# A helical minibinder against elongation factor P

A tyrosine on a β-strand, between a leucine and a nearby glutamate, marks this site on bacterial elongation factor P. Hydrophobic side chains lie around it, along with several acidic ones. All structures and binding effects described here were computed, and none should be taken as an experimental finding.

Target sequence: MISSNDIRSGMVIELNGTLFEVVFAEHCKPGKGSAFVRTQLRNLDTGAIIDHKFRAGEKLELVKLEERRAQFLYSEGENYYFMDEETFEQVLVKVNQLGDGIKFLSTDAVFIIVYRDKTPLMAKPPIFINLRVEKAEPGVKGDTQSGATKPVVMETGYTLQVPLFIEEGDILKIDTRTGEYVERVKDS

Starting binder: MSPSEERRLRVFLKFIRRFFEKYGDDLDDDEKLEVFEEFYQRFFGGKPLSEFAREFYDRYIRR

In silico complex, binder last:
């Protein structure tokens, strides 16, 4: 338990059974009226950001989370098995704990598993990943006037818009926060 | 073998070596092969052991 007076960006708190990451906190002391803390909170289940005010001195539950890297192994139905990269123990992650991150789950993916009290809560891709283009139409040569990008299908089945020079077999760096192309990676 | 299949194989070999280092002494020869084949099936969608995988088993897992 902590006081709302001690809230800082980067903390994780629990409100009514839901985990929120504090995006920012602003401590306000008006000339009249009670002091309060204005925050933006990221819902860790949905990703949604909400505005929330706490009364000064309001008691909150601070939650400690541990992040560990884990190698994807295989899946069976809704069960996704990873191997912790430091302990080599198998860790079961359910499909709902992967969420939209599954679109970045390549054959040799290393994800980040988030734990509360040694229990997996979710698994997410690293912020940046490299994936191989599985399908790319060559486009019509000379048809640069129709746009600067084209769709490609990555090895995971994920489709995104990329520059026209991208070809099948290219390795692309992707920002997993936005799902967007960052750059072509030299494959050697 | 495709680059994707090669990456899967490397993941499998990394995993299976660590698994048998930890649990292998608890298994007899028949159990070792059964477990190895079971994990191979999980990684490779029911394909029979490749010649390479069988050689790896004989050299590094069986003893």
């Amino acid at each position: 338990m902590i006081s709302s007076n001690d809230i800082r960006s980067g903390m994780v708190i629990e409100l009514n059974g839901t985990l929120f990451e504090v995006v920012f906190a602003e401590h306000c002391k008006p000339g009249k009226g009670s002091a309060f803390v204005r925050t933006q909170l990221r819902n860790l289940d949905t990703g949604a950001i909400i505005d929330h005010k706490f009364r000064a001195g309001e008691k909150l539950e601070l939650v400690k989370l541990e992040e560990r890297r884990a190698q994807f192994l295989y899946s069976e139905g809704e069960n996704y098995y990873f191997m912790d990269e430091e302990t080599f123990e198998q860790v079961l992650v359910k499909v709902n704990q992967l969420g939209d991150g599954i679109k970045f789950l390549s054959t040799d993916a290393v994800f980040i598993i988030v734990y509360r009290d040694k229990t997996p809560l979710m698994a997410k891709p690293p912020i940046f990943i490299n994936l191989r283009v599985e399908k790319a139409e060559p486009g019509v040569k000379g048809d640069t006037q129709s746009g600067a990008t084209k769709p490609v299908v990555m090895e995971t089945g994920y489709t995104l818009q990329v520059p026209l020079f991208i070809e099948e077999g290219d390795i692309l760096k992707i920002d997993t926060r936005t799902g967007e192309y960052v750059e072509r990676v030299k494959d050697s | 073998m495709s680059p994707s299949e090669e990456r899967r194989l490397r993941v499998f070999l990394k995993f299976i070596r660590r698994f048998f280092e930890k649990y292998g002494d608890d298994l007899d020869d028949d159990e070792k092969l059964e477990v190895f084949e079971e994990f191979y099936q999980r990684f490779f969608g029911g394909k029979p052991l490749s010649e390479f995988a069988r050689e790896f088993y004989d050299r590094y897992i069986r003893r």

The binder's first helix lay across target Q71, L73, M83 and F88, and its second helix met the tyrosine, Y74. The binder had 63 residues, so every higher number below belongs to the target. Each variant was compared with its parent, the best design up to that point.

## Y74 and the neighbouring hydrophobic patch

K22H+F39L+R42P altered binder K22, which paired with target E89, and F39 and R42, which both lay against Y74. R42 also hydrogen-bonded to Y74 and formed a salt bridge with E76. Of the two designs, the parent was the better predicted binder by far. The variant could not be placed reliably on the target. Proline lacks a backbone NH and may have disrupted helix 2, although the other substitutions could have contributed.

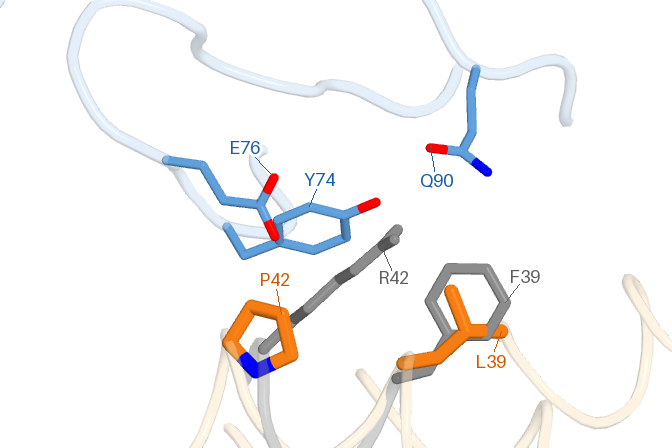
R42P and F39L overlaid on the parent's complex near Y74, E76 and Q90, with old side chains gray, new ones orange and target residues blue. These views use one predicted model apiece and draw its polar contacts as dashes; the text counts only contacts that most of the models share.

K14R+R42A changed the lysine that touched M83 and paired with E85, and shortened the arginine beside Y74 and E76. Predicted binding stayed about level, and the parent was kept. The binder shifted, leaving R14 grazing Q71 and A42 only brushing L73, Y74, M83 and Q90. Binder R8 gained a salt bridge with D108 and contacts with F72 and L73, which may have offset the losses. R42 was evidently not indispensable.

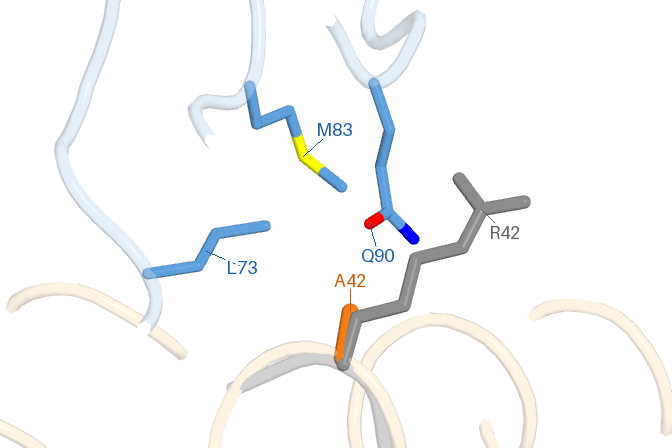
R42A near L73, M83 and Q90, with the parent overlaid on the variant's position.

Y23L+F43W replaced a tyrosine that grazed E89 and a phenylalanine that rested on L73 and Y74. Set against the parent, this variant was predicted to bind much more weakly. No dependable arrangement emerged. The larger indole may have crowded the target, or losing Y23 may have mattered.

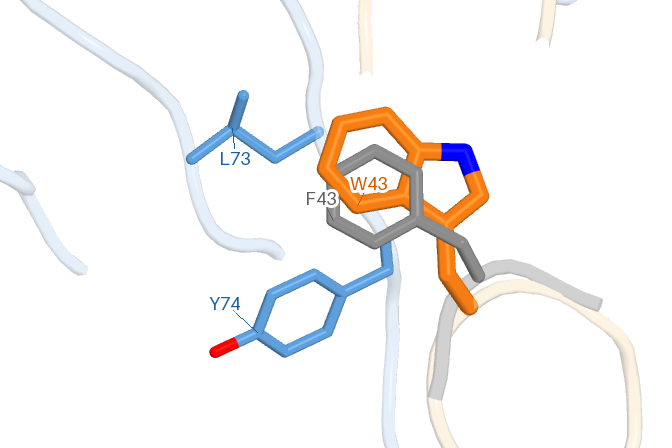
F43W beside L73 and Y74, overlaid on the parent's complex.

V11T+R42M put a hydroxyl on the side chain touching Q71 and D108, and removed the charge facing E76. Between parent and variant, the prediction strongly favoured the parent. The variant found no well-defined position. Threonine has nearly the shape of valine but costs more to bury, and methionine cannot form a salt bridge, so either change was a plausible cause.

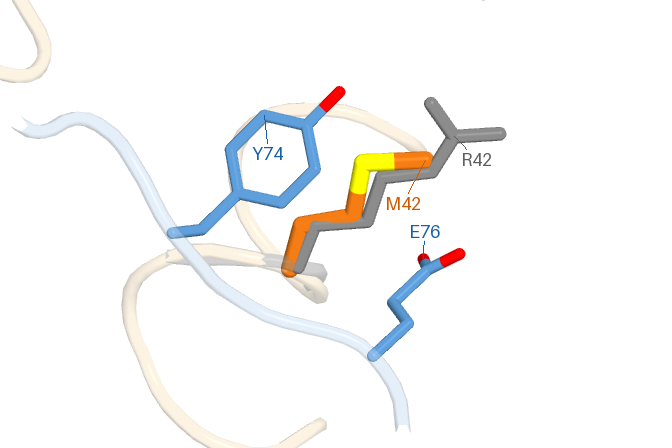
R42M beside Y74 and E76, overlaid on the parent's complex.

## The acidic rim and the strand beside it

K14I+F43M exchanged the lysine at M83 and E85, and the ring on L73 and Y74, for aliphatic side chains. Predicted binding went down. I14 touched M83 and F88, and M43 still reached L73 and Y74. However, the bridge to E85 was gone, and binder R7 lost its bridge to E155. The hydrophobic contacts apparently did not make up for the missing charge pairs and aromatic ring.

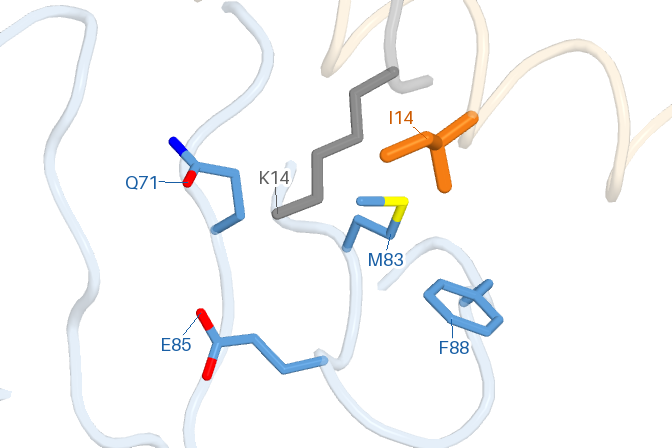
K14I among Q71, M83, E85 and F88.

P3D+K14R+F19Y changed the same lysine, along with two helix 1 residues that had no consistent contact with the target. Compared with the parent, the variant was a stronger predicted binder, and all three substitutions were carried forward. D3 formed a salt bridge with target R132, a basic residue on this largely acidic surface. R14 kept the bridge to E85, while Y19 stayed out of contact. The new charge pair was a reasonable explanation, though it was not tested alone.

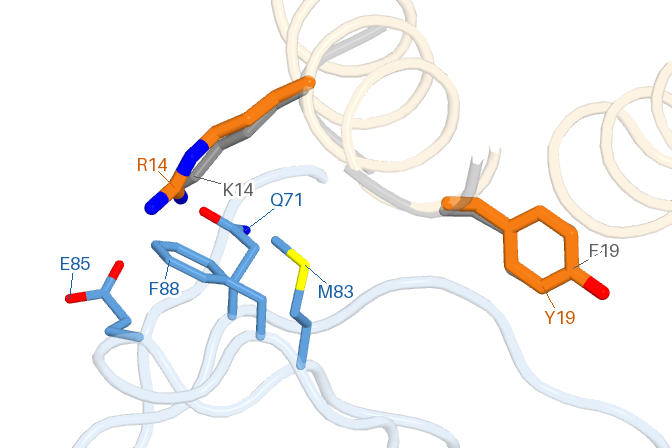
K14R and F19Y, shown with Q71, M83, E85 and F88.

R7H+F39T+R42N replaced the arginine that bridged D108 and E155, plus two of the residues against Y74. Of the pair, the new parent was expected to bind far better. The variant's placement was uncertain. Histidine and asparagine are shorter than arginine and largely or wholly uncharged, so both helices probably lost attraction to the acidic rim as Y74 lost a neighbouring ring.

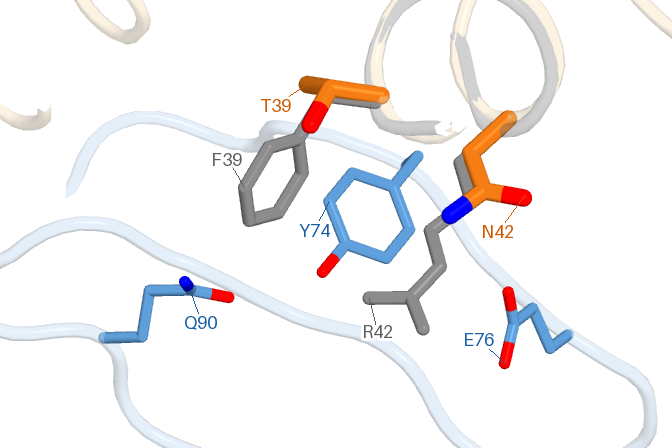
R42N and F39T near Y74, E76 and Q90, overlaid on the parent's complex.

R8K+R18W+F43L altered R8, which hydrogen-bonded to the backbone of L73 and T107, as well as R18 on F88 and F43 on L73 and Y74. Modelled binding fell sharply. No trustworthy complex was obtained. Lysine offers fewer hydrogen-bond donors, tryptophan is bulky and leucine lacks a flat face, but their effects could not be separated.

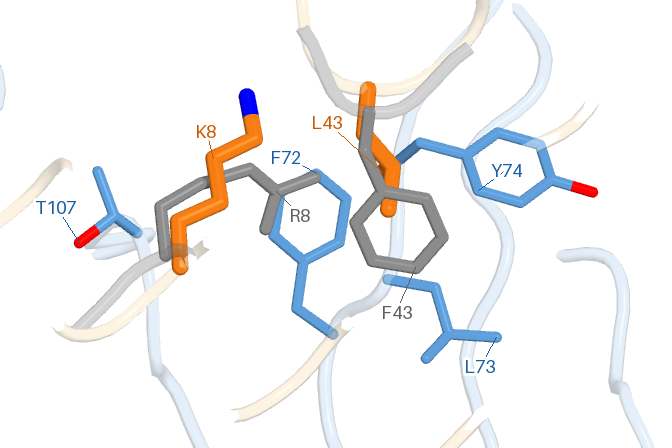
R8K and F43L near F72, L73, Y74 and T107, overlaid on the parent's complex.

R8M+K22Y removed the charge from that backbone-binding arginine and from the lysine paired with E89. Relative to the parent, the variant was a far weaker binder in the prediction. It sat differently, with M8 against Y74 and Y22 just reaching target R69. Losing polar anchors at well-separated points on helix 1 may have let the binder move.

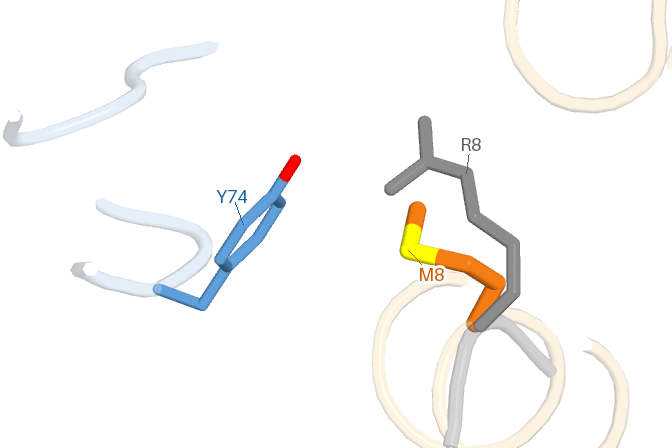
R8M beside Y74, with the parent overlaid on the variant's position.

## The central strands and their flanking charges

R8S+R42H+F43I shortened the arginine at the L73 and T107 backbone and replaced both R42 and F43 beside Y74. The better predicted binder was the parent, by a wide margin. The variant had no clear docking position. Serine probably could not reach the backbone, and β-branched isoleucine is a poor copy of an aromatic ring.

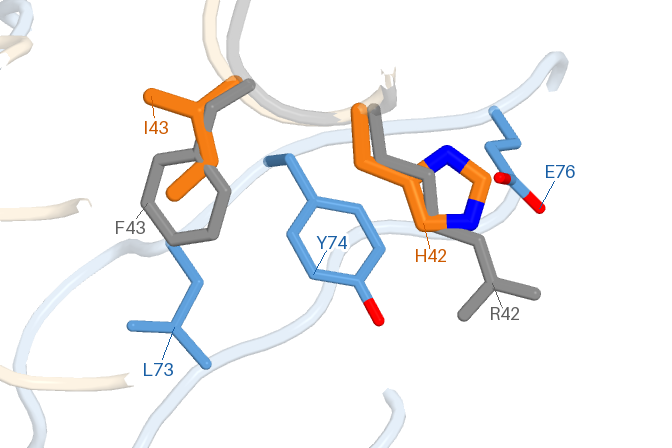
R42H and F43I near L73, Y74 and E76, overlaid on the parent's complex.

R14V+F15M changed the partner of E85 and the adjacent ring, which lay against L73 and Q90. Computed binding dropped steeply. The variant's contacts could not be assigned with confidence. Valine cannot pair with glutamate, and flexible methionine may have filled the central patch less well than phenylalanine.

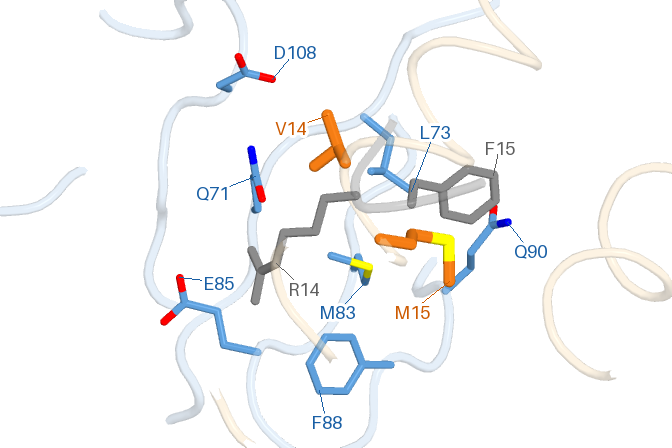
F15M and R14V among Q71, L73, M83, E85, F88, Q90 and D108.

D3H+R14E+R42E altered the residues that paired with R132, E85 and E76, respectively. Beside the parent, this variant was predicted to be a much poorer binder. It settled into no reliable orientation. Repulsion was a likely reason, because the new glutamates would have faced target glutamates in the parent's arrangement.

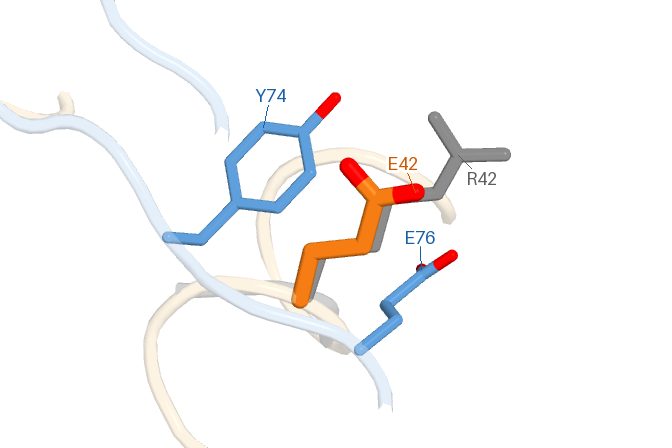
R42E beside Y74 and E76, overlaid on the parent's complex.

R7S+R42A+F43T trimmed the arginine at D108 and E155, the arginine at Y74 and E76, and the ring on L73 and Y74. Of the two, the parent was again far ahead in predicted binding. The variant could not be positioned with any certainty. Since R42A had been tolerated alongside K14R, suspicion fell mainly on R7S and F43T.

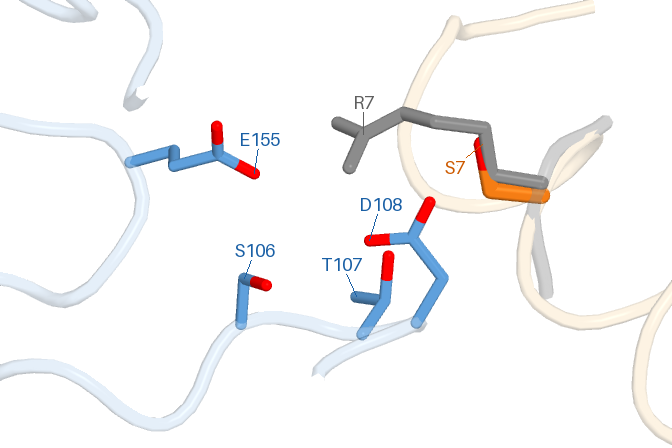
R7S near S106, T107, D108 and E155, overlaid on the parent's complex.

D3S+R18H+F39A changed the residues contacting R132, F88 and Y74, in that order. Expected binding declined. The binder took up another orientation, with S3 out of steady contact, H18 against D108 and A39 against F88. Smaller side chains at these scattered points may have failed to hold the original alignment.

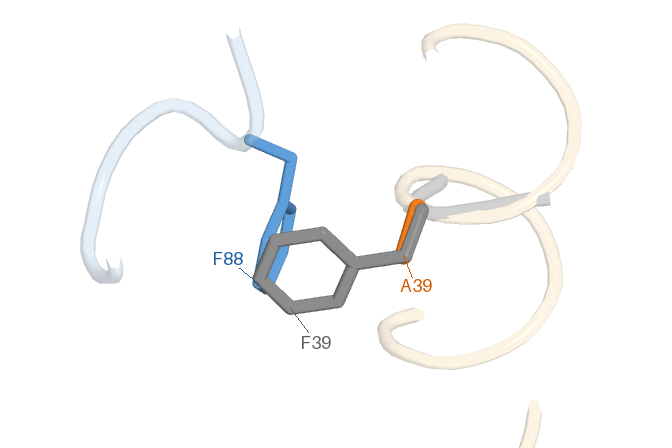
F39A beside F88, with the parent overlaid on the variant's position.

## L73 and the T107 loop

R8K+F52Y replaced the arginine bonded to the L73 and T107 backbone, and a helix 3 residue with no regular target contact. Set against the parent, the variant was predicted to bind more strongly, and it became the parent. K8 only skimmed T107, and Y52 made no steady contact. Binder V11 gained contact with L73, while F39 lost contact with Y74. These changes did not clearly explain the gain, but they showed that R8's hydrogen bonds were dispensable. The earlier loss with R8K therefore more likely came from R18W or F43L.

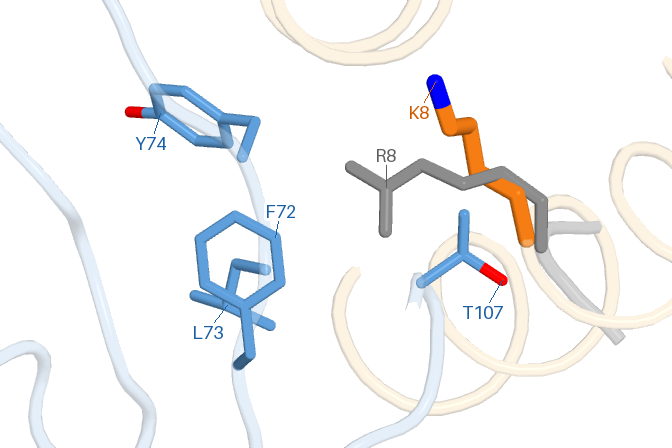
R8K near F72, L73, Y74 and T107.

R7L+R42L+F43Y put leucines in place of the arginines paired with D108, E155 and E76, and added a hydroxyl to the ring on L73 and Y74. Between the two designs, predicted binding was far better for the parent. No convincing complex was found. Leucine could not maintain the salt bridges, and their loss may have hidden any effect of the hydroxyl.

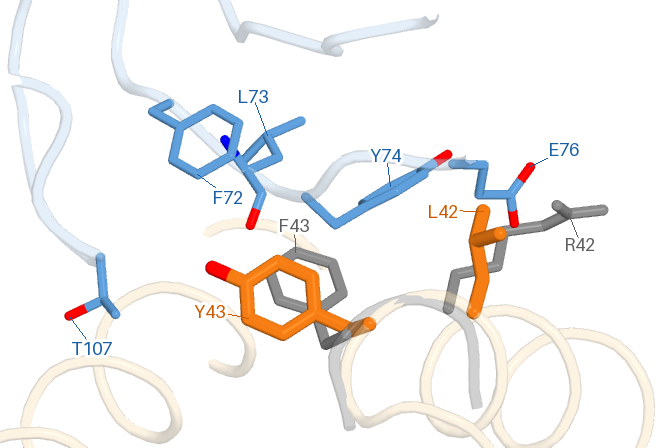
F43Y and R42L near F72, L73, Y74, E76 and T107, overlaid on the parent's complex.

F15V+R18I changed the ring that now touched L73, M83 and Q90, and the arginine lying along F88. Predicted binding went far down. The variant's position was left in doubt. Both replacements are shorter and β-branched, so they may have left gaps at the interface and made helix 1 less stable.

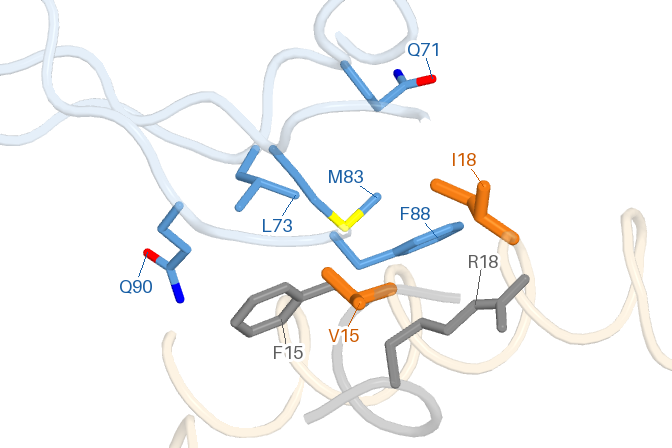
F15V and R18I among Q71, L73, M83, F88 and Q90.

S4R+L27Y replaced a serine that grazed T107 and a loop leucine with no lasting target contact. Compared with the parent, this variant was a stronger predicted binder, and both substitutions were kept. R4 lay against T107, formed a salt bridge with E134 and hydrogen-bonded to the backbone of E155. Y27 stayed off the target. The long arginine was the likelier source of the gain, although an indirect effect of Y27 could not be excluded.

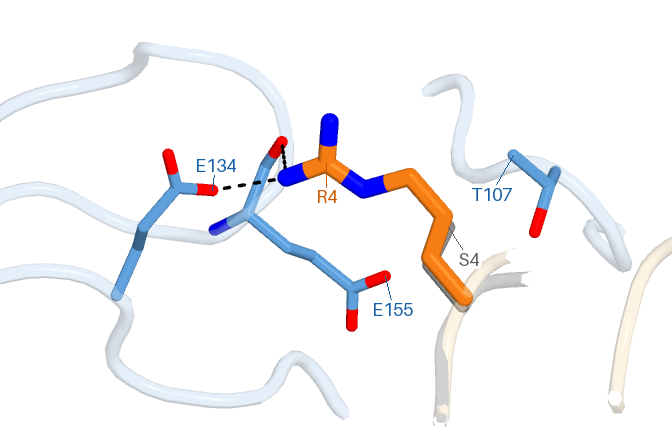
S4R near T107, E134 and E155.

## What the target asks of a binder

The S4R+L27Y variant was the best overall, with a confidently modelled interface and predicted binding far above that of the start. It carried P3D+S4R+R8K+K14R+F19Y+L27Y+F52Y.

Final binder: MSDREERKLRVFLRFIRRYFEKYGDDYDDDEKLEVFEEFYQRFFGGKPLSEYAREFYDRYIRR

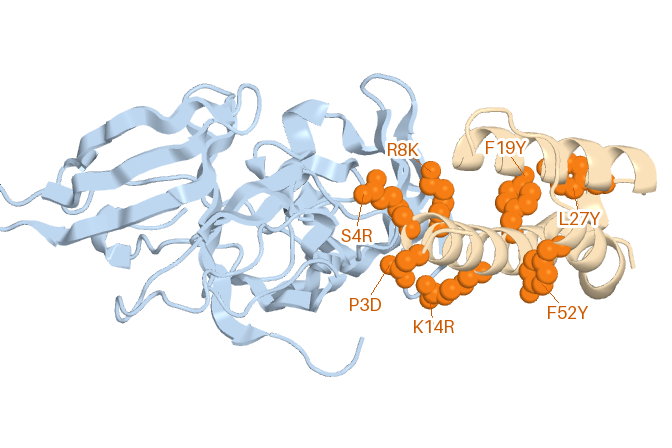
The final complex, with the target pale blue, the binder pale orange and side chains that differ from the start as orange spheres.

The predictions favoured a hydrophobic centre, with binder V11 against Q71, L73 and D108, F15 over L73, M83 and Q90, F39 on Y74, and F43 on L73 and Y74. Every variant that replaced one of these fared worse, though always with other substitutions present.

Around that centre, the predictions favoured long basic side chains facing the target's acids: R4 at E134, R7 at D108 and E155, R14 at E85, and K22 at E89, which binder Y23 also hydrogen-bonded. R42 suited Y74 and E76, although one variant managed without it. Target R132 was matched by an acid, D3. Arginine was retained at position 18 along F88, and lysine sufficed at position 8 beside T107.

The changes to avoid, by these predictions, were shrinking or swapping the central rings, placing acids opposite E76 and E85, putting proline within helix 2, and removing several polar anchors at once.